Client: The target is a putative AraC family transcriptional regulator from Paenibacillaceae, possibly a single domain of it: MVLELQRYMEWRYSESITVRSLAAQVHLTPSYLIRLFKEHTGYTPGQYLLRIRLKAAARYLQESDLPIKAIAEKIGFNSIHYFTRRFKHQYGDSPASWRKKLVI

The starting nanobody, numbered sequentially along its chain, is: QVQLVESGGGLVQPGGRLRLSCAASGFILRPDVMQWYRQSPGTERELVAAIYTEDGETDYGDSVKGRFTISRDNAKTTVYLEMNSLKPEDTATYYCSAIADAEHYWGRGTQVTVSS

In silico complex, binder last:
């Protein structure tokens, strides 16, 4: 059950995914899914999705010259400000600064 | 169910002041960020202000820096936008927004009109 949701999220991370929609897929309440998912993975569904999206962002930064705004949109972020903050939290630098450091 | 209910909009003269409020309820996990967006007819919705739950850090759109202030109460269930030195170009529908567990939530909006 949780492993199936993890695979679903990994394949569809750029789309709108909500705890409500995941819970509906497996016939659980959102609150119960959050507890179950965190028990099995160490993350809430939203935290897990965020990690997937930020990993994808790092790949786009490494493998393309797409603008930061375009990357955020492509991976499913609705706010470039939120994306920039979360990326910096996970990788230590803003997306733009982090990309510049890859030249070496 | 998550609800974001905006209030405090209205008609005000140029140079005037307004305070918008957003009452938030129904979250299972507390939001990572509370935001204000605005939209004028024929334009895209734009970020006005954001306040982050973890550290209370704030962010502002360039056109409102120094004039608007986002804040929230001690219970972190109500978010405010203090709008000073209002200009006709601030006329828009203002939306409360939140991101919780990667999900983006929107209120219905409140109208602000700046006109003489």
């Amino acid at each position: 059950m949780v492993l199936e949701l993890q695979r679903y999220m990994e394949w569809r991370y750029s789309e709108s995914i909500t705890v409500r929609s995941l819970a509906a897929q497996v016939h659980l309440t959102p609150s119960y899914l959050i507890r179950l998912f965190k028990e099995h993975t160490g993350y809430t569904p939203g935290q897990y999705l965020l990690r997937i999206r930020l990993k994808a962002a790092a790949r786009y930064l490494q493998e393309s010259d797409l603008p930061i705004k375009a990357i955020a949109e492509k991976i499913g972020f609705n706010s470039i400000h939120y994306f920039t903050r979360r990326f910096k939290h996970q990788y230590g630098d803003s997306p733009a600064s982090w990309r510049k450091k890859l030249v070496i | 169910q998550v609800q974001l209910v905006e209030s405090g909009g209205g008609l005000v003269q140029p140079g005037g002041r307004l305070r918008l409020s957003c009452a938030a309820s129904g979250f299972i996990l507390r939001p990572d960020v509370m935001q204000w967006y605005r939209q004028s007819p024929g334009t895209e919705r734009e970020l006005v202000a954001a306040i982050y739950t973890e550290d209370g850090e704030t962010d502002y759109g360039d056109s409102v820096k120094g004039r608007f202030t986002i804040s929230r109460d001690n219970a972190k269930t109500t978010v405010y936008l203090e709008m000073n030195s209002l200009k006709p170009e601030d006329t828009a529908t203002y939306y409360c927004s939140a991101i919780a567990d990667a999900e983006h939530y929107w209120g219905r909006g409140t109208q602000v009109t700046v006109s003489s």

Consultant: All structures and binding changes here are computed predictions, unconfirmed by measurement.

Client: Is Y52W likely to strengthen binding?

Consultant: Yes, likely. In the binder's CDR2, Tyr52 rests against target Arg85 alone, whereas tryptophan also reaches His81 and Tyr82, probably because its larger ring covers more of that helix. Binder Asp59 gains contact with His81 and a salt bridge to Arg85. This variant becomes the reference.

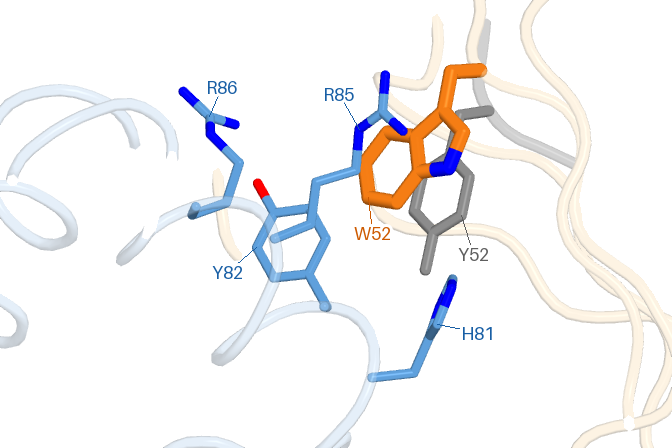
Y52W beside target His81, Tyr82 and Arg85, with the old side chain gray, the new one orange and target residues blue. Throughout, dashed lines are the polar contacts of just the one model drawn; the discussion ignores those that don't recur across predictions.

Client: Say whether L29M, D101N and A102S together raise binding.

Consultant: They don't; predicted binding falls sharply. Met29 in CDR1 keeps leucine's contacts with target Ile34 and Thr44. In CDR3, Ser102 hydrogen-bonds to the target's Gly46 backbone, but Asn101 loses aspartate's charge and its bond to Thr44. That loss may matter, though no mutation is isolated.

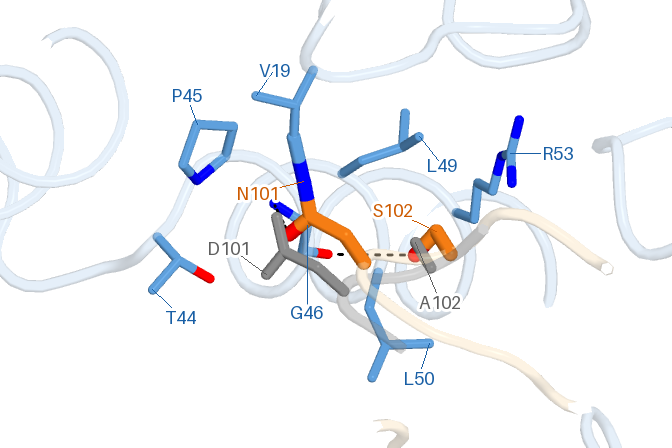
D101N and A102S near target Val19, Thr44 and Gly46.

Client: Does I99L with H104R compromise recognition of the target?

Consultant: Yes, severely, in the prediction. In the reference's CDR3, Ile99 lies against target Tyr82 and His104 grazes Asn78 and Ser79. The variant has no reliable modelled placement, so contacts cannot explain the drop.

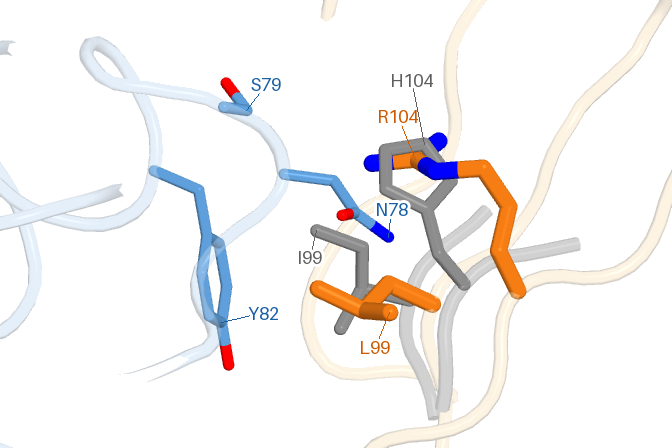
I99L and H104R near target Asn78, Ser79 and Tyr82.

Client: Would swapping the reference for the E103I variant improve our hit?

Consultant: No, a large predicted setback. Both side chains at this CDR3 position touch target Thr18, so the contacts leave it unexplained. The site may prefer a polar or charged group.

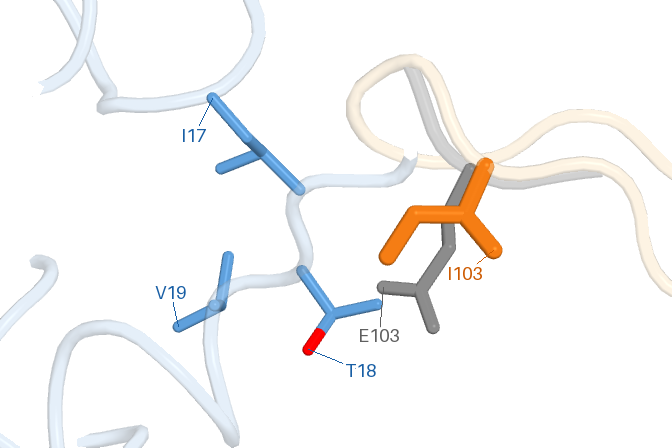
E103I beside target Ile17, Thr18 and Val19.

Client: Were the binder to carry I99L alone, how would it fare?

Consultant: Likely far worse than the reference. Leucine still meets target Tyr82, but binder Asp32 loses its salt bridge to target Arg86, and binder Ala102 leaves Gly46. Moving the branch one carbon outward seems enough to disturb the neighbouring contacts.

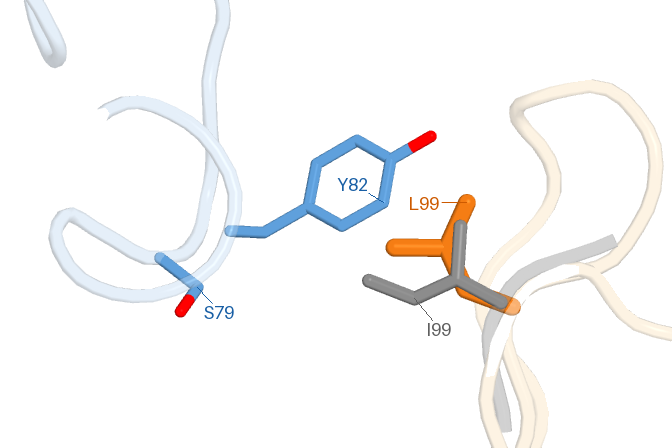
I99L beside target Ser79 and Tyr82.

Client: Is combining L29I, D32Y and I99L likely to strengthen binding?

Consultant: No, it probably weakens it greatly, and no dependable bound structure emerges. It replaces CDR1's Asp32, which bonds to target Tyr82 and Arg86, and reshapes the residue meeting Ile34 and Thr44. Since I99L is costly alone, the other two cannot be judged.

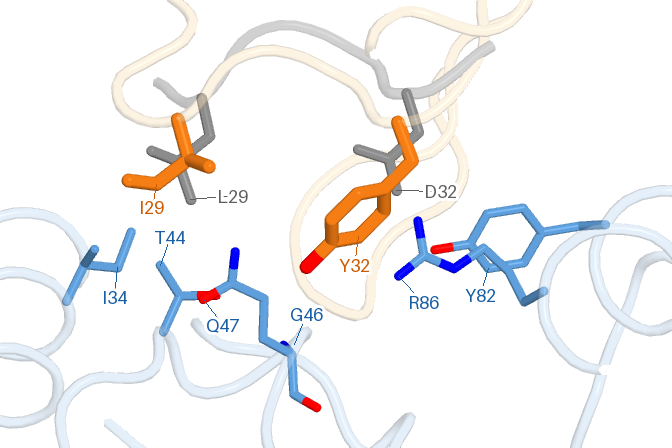
D32Y and L29I near target Ile34, Thr44, Tyr82 and Arg86.

Client: Say whether A102S with H104Y raises binding.

Consultant: It does, by prediction, and this becomes the reference. Ser102 keeps alanine's contact with target Gly46 and adds a backbone hydrogen bond. Where His104 only skimmed a target loop, Tyr104 settles against Phe77 and Asn78 and bonds to the Asn78 backbone. Binder Glu103 gains a bond to the target's Val19 backbone, while binder Asp59 loses its salt bridge. The new hydrogen bonds plausibly help, but the credit cannot be divided.

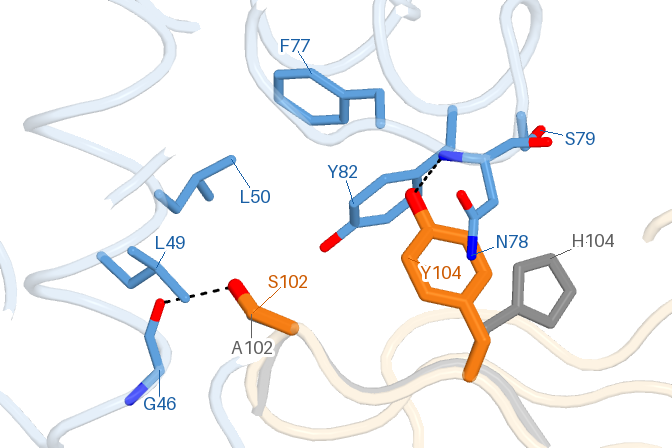
A102S and H104Y near target Gly46, Phe77 and Asn78.

Client: Does Y104F compromise recognition?

Consultant: Yes, predicted recognition suffers. Without the hydroxyl, the ring trades target Phe77 and Asn78 for Ser79, and the hydrogen bond goes. Binder Glu103 also loses its bond to Val19. The hydroxyl apparently holds the ring in place, and perhaps steadies CDR3.

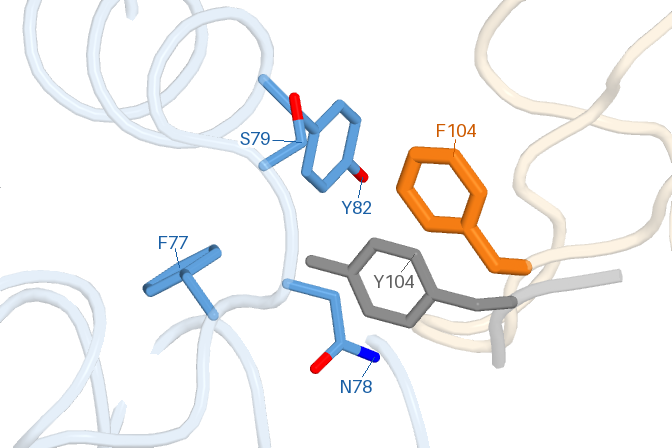
Y104F beside target Phe77, Asn78 and Ser79.

Client: Would switching to the variant with I99S and E103L improve our hit?

Consultant: No, a major predicted setback, with no trustworthy binding geometry. Serine offers target Tyr82 much less nonpolar surface than isoleucine, and leucine removes the carboxylate beside Thr18 and Val19. Either could be responsible.

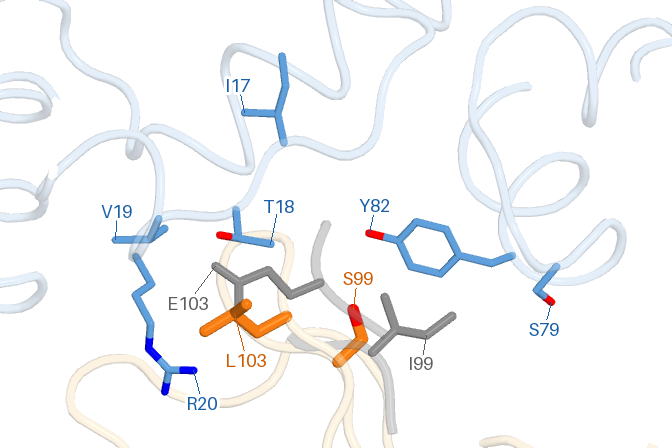
E103L and I99S near target Thr18, Val19 and Tyr82.

Client: Were the binder to carry I28T, D32Q and E54I, how would it fare?

Consultant: Likely much worse than the reference. Thr28 in CDR1 still touches target Ile34, and CDR2 position 54 gives up only a glancing contact with His89. Neutral Gln32, however, loses the hydrogen bond to target Tyr82 and the salt bridge to Arg86, making it the leading suspect.

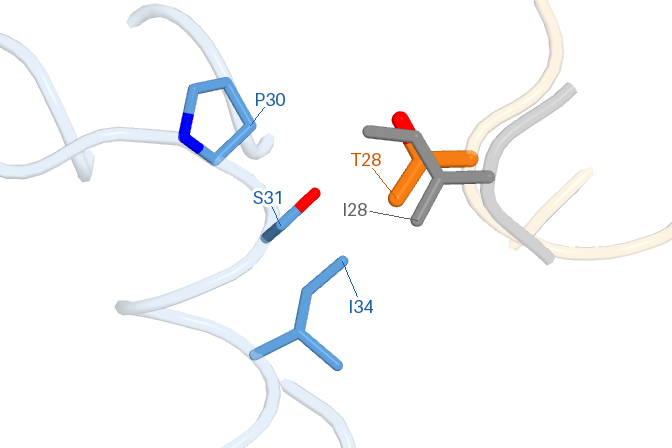
I28T near target Pro30, Ser31 and Ile34.

Client: Is I28V with D101G likely to strengthen binding?

Consultant: No, it probably weakens it substantially. The shorter Val28 hardly reaches target Ile34. Gly101 forfeits aspartate's hydrogen bonds to target Thr44 and Gly46, and binder Ser102 no longer sits snugly against Gly46. Both mutations remove contact, and glycine may also loosen CDR3.

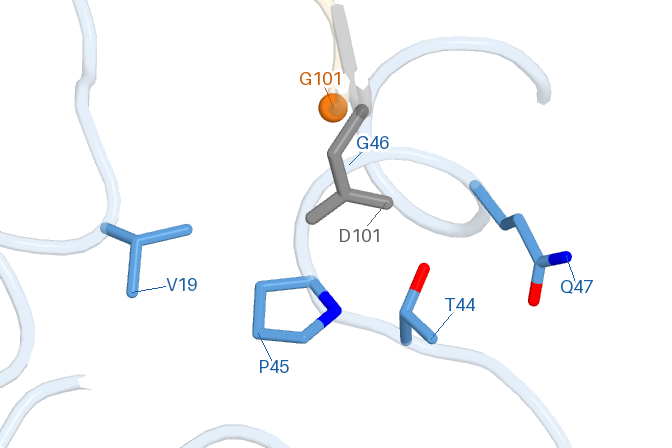
D101G near target Thr44, Gly46 and Gln47.

Client: Say whether I28L, R30P and Q35Y together raise binding.

Consultant: They do, as modelled, giving a new reference. All are in CDR1. Leu28 retains the contact with target Ile34, and position 30 has no lasting target contact before or after. Gln35 only brushed Ser79, whereas Tyr35 lies against target His81 and hydrogen-bonds to it. That is the clearest gain, although proline could also help by stiffening the loop.

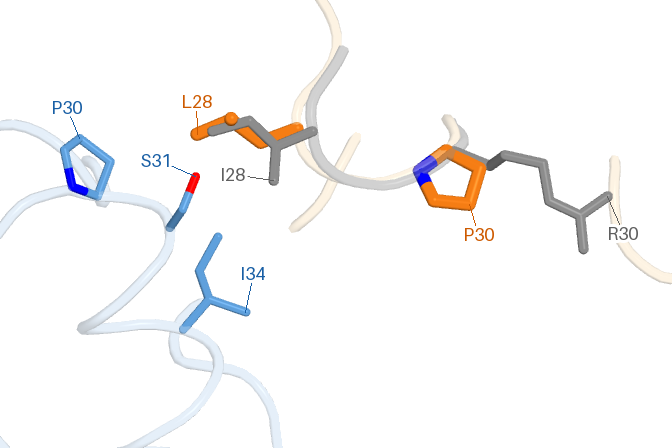
I28L and R30P near target Pro30, Ser31 and Ile34.

Client: Does S102R compromise recognition?

Consultant: Yes, it is predicted to do so badly, and the binder's placement becomes uncertain. Serine fits closely against target Gly46 and bonds to its backbone. A spot that accepts alanine and serine probably lacks room for a long, charged arginine.

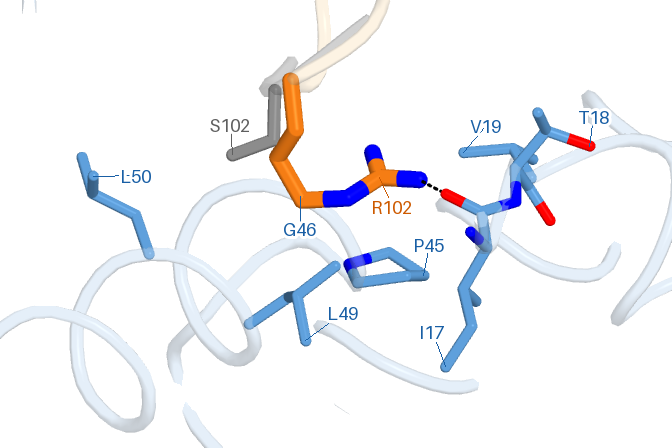
S102R near target Val19, Gly46 and Leu49.

Client: Would taking the variant with Y35I and D59N improve our hit?

Consultant: No, a steep predicted setback. In the reference, binder Tyr35 and Asp59 both touch and hydrogen-bond to target His81. Ile35 merely grazes Ser79, Asn59 makes no stable contact, and binder Trp52 loses His81 too. Stripping that histidine of these partners is the likely cause.

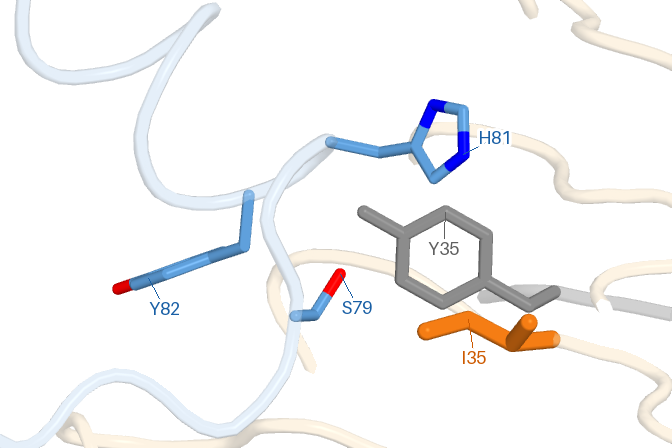
Y35I near target Ser79, His81 and Tyr82.

Client: Were the binder to carry W52L and D59T, how would it fare?

Consultant: Likely far worse than the reference, with no convincing bound arrangement. These CDR2 mutations remove the ring spanning target His81, Tyr82 and Arg85, along with an acidic partner for His81. The smaller replacements presumably cover that helix poorly.

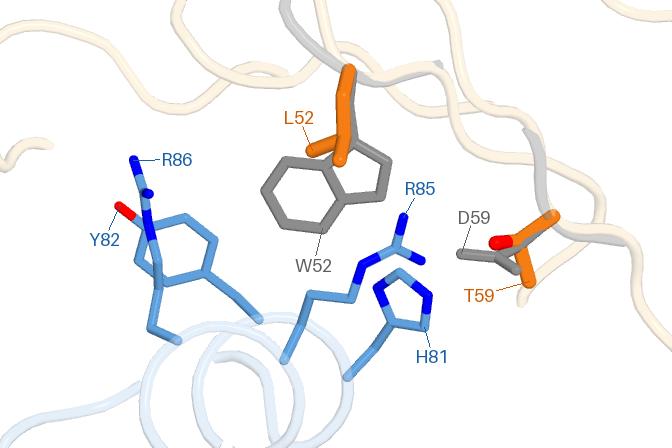
W52L and D59T laid onto the reference's pose, near target His81, Tyr82 and Arg85.

Client: Is I99F likely to strengthen binding?

Consultant: No, it probably weakens it considerably. Phenylalanine still contacts target Tyr82, but binder Asp32 loses its salt bridge to Arg86 and binder Tyr35 loses His81. As with leucine, the damage appears nearby, suggesting that this position needs isoleucine's particular shape.

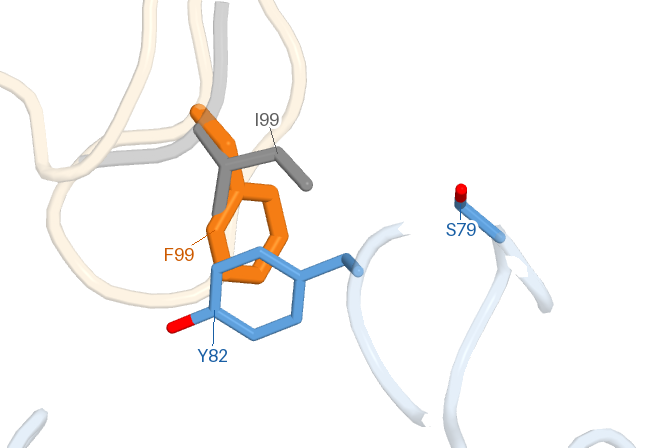
I99F beside target Ser79 and Tyr82.

Client: Say whether the reversion W52Y raises binding.

Consultant: It doesn't; it lowers predicted binding. Tyrosine touches target His81 and Arg85 and even adds a hydrogen bond to His81, but it loses Tyr82. Tryptophan's broader coverage seems worth more than that bond.

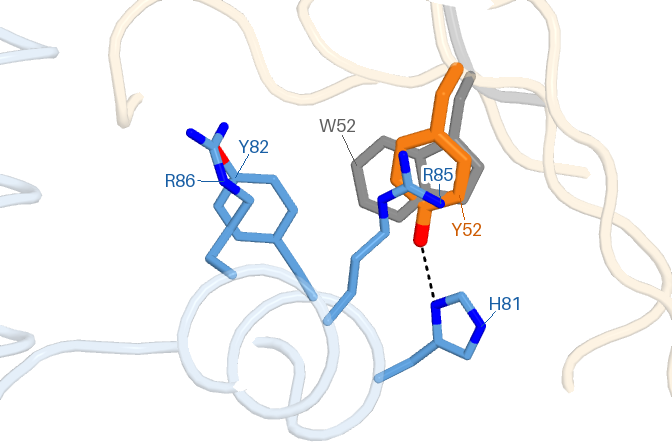
W52Y beside target His81, Tyr82 and Arg85.

Client: Does D32S with D101H compromise recognition?

Consultant: Yes, heavily, according to the prediction. Ser32 gives up the bonds to target Tyr82 and Arg86. His101 drifts toward target Ile17, Thr18 and Val19, abandoning aspartate's bonds to Thr44 and the backbones of Gly46 and Gln47. Two polar anchors vanish together, so their costs cannot be separated.

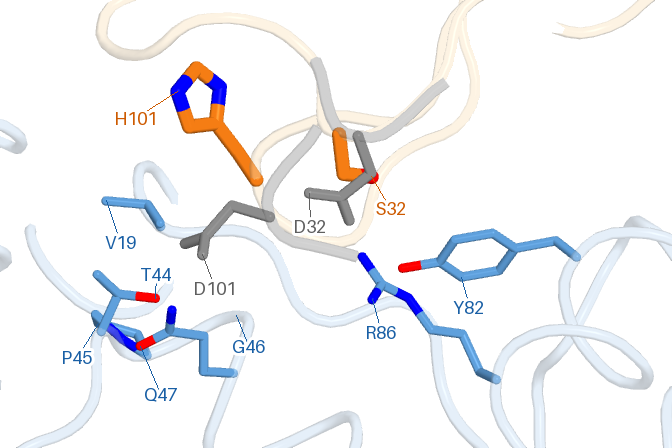
D101H and D32S near target Thr44, Gly46, Tyr82 and Arg86.

Client: Which design comes out best overall?

Consultant: The one carrying I28L, R30P, Q35Y, Y52W, A102S and H104Y. It is predicted to bind far better than the start, with a confidently modelled interface: QVQLVESGGGLVQPGGRLRLSCAASGFLLPPDVMYWYRQSPGTERELVAAIWTEDGETDYGDSVKGRFTISRDNAKTTVYLEMNSLKPEDTATYYCSAIADSEYYWGRGTQVTVSS

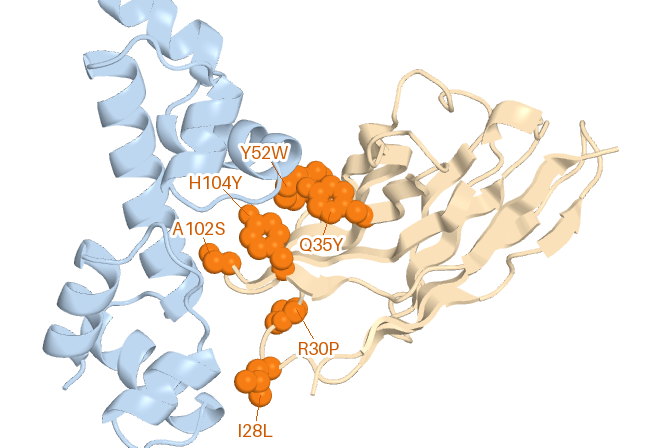
The whole final complex, with the target pale blue, the binder pale orange and side chains that differ from the start as orange spheres.

Client: What does this target want from a binder?

Consultant: The predictions favor aromatic and acidic side chains around the target helix bearing His81, Tyr82, Arg85 and Arg86. Binder Trp52 spans the first three, Tyr35 and Asp59 bond to His81, Glu57 pairs with Arg85, and Asp32 holds Tyr82 and Arg86. Ile99 supplies a compact nonpolar fit against Tyr82.

In CDR3, they favor polar groups that meet the target's backbone: Asp101 and a small Ser102 at Gly46, Glu103 by Thr18 and Val19, and Tyr104 with its hydroxyl at the Phe77 and Asn78 loop. In CDR1, Leu28 and Leu29 cover target Ile34.

They disfavor leucine or phenylalanine at binder position 99, a smaller ring at 52, arginine at 102, isoleucine at 103 and phenylalanine at 104. Every variant replacing Asp32, Asp59 or Asp101 also fares much worse in the predictions, though always alongside other mutations, so keeping those three is the cautious choice.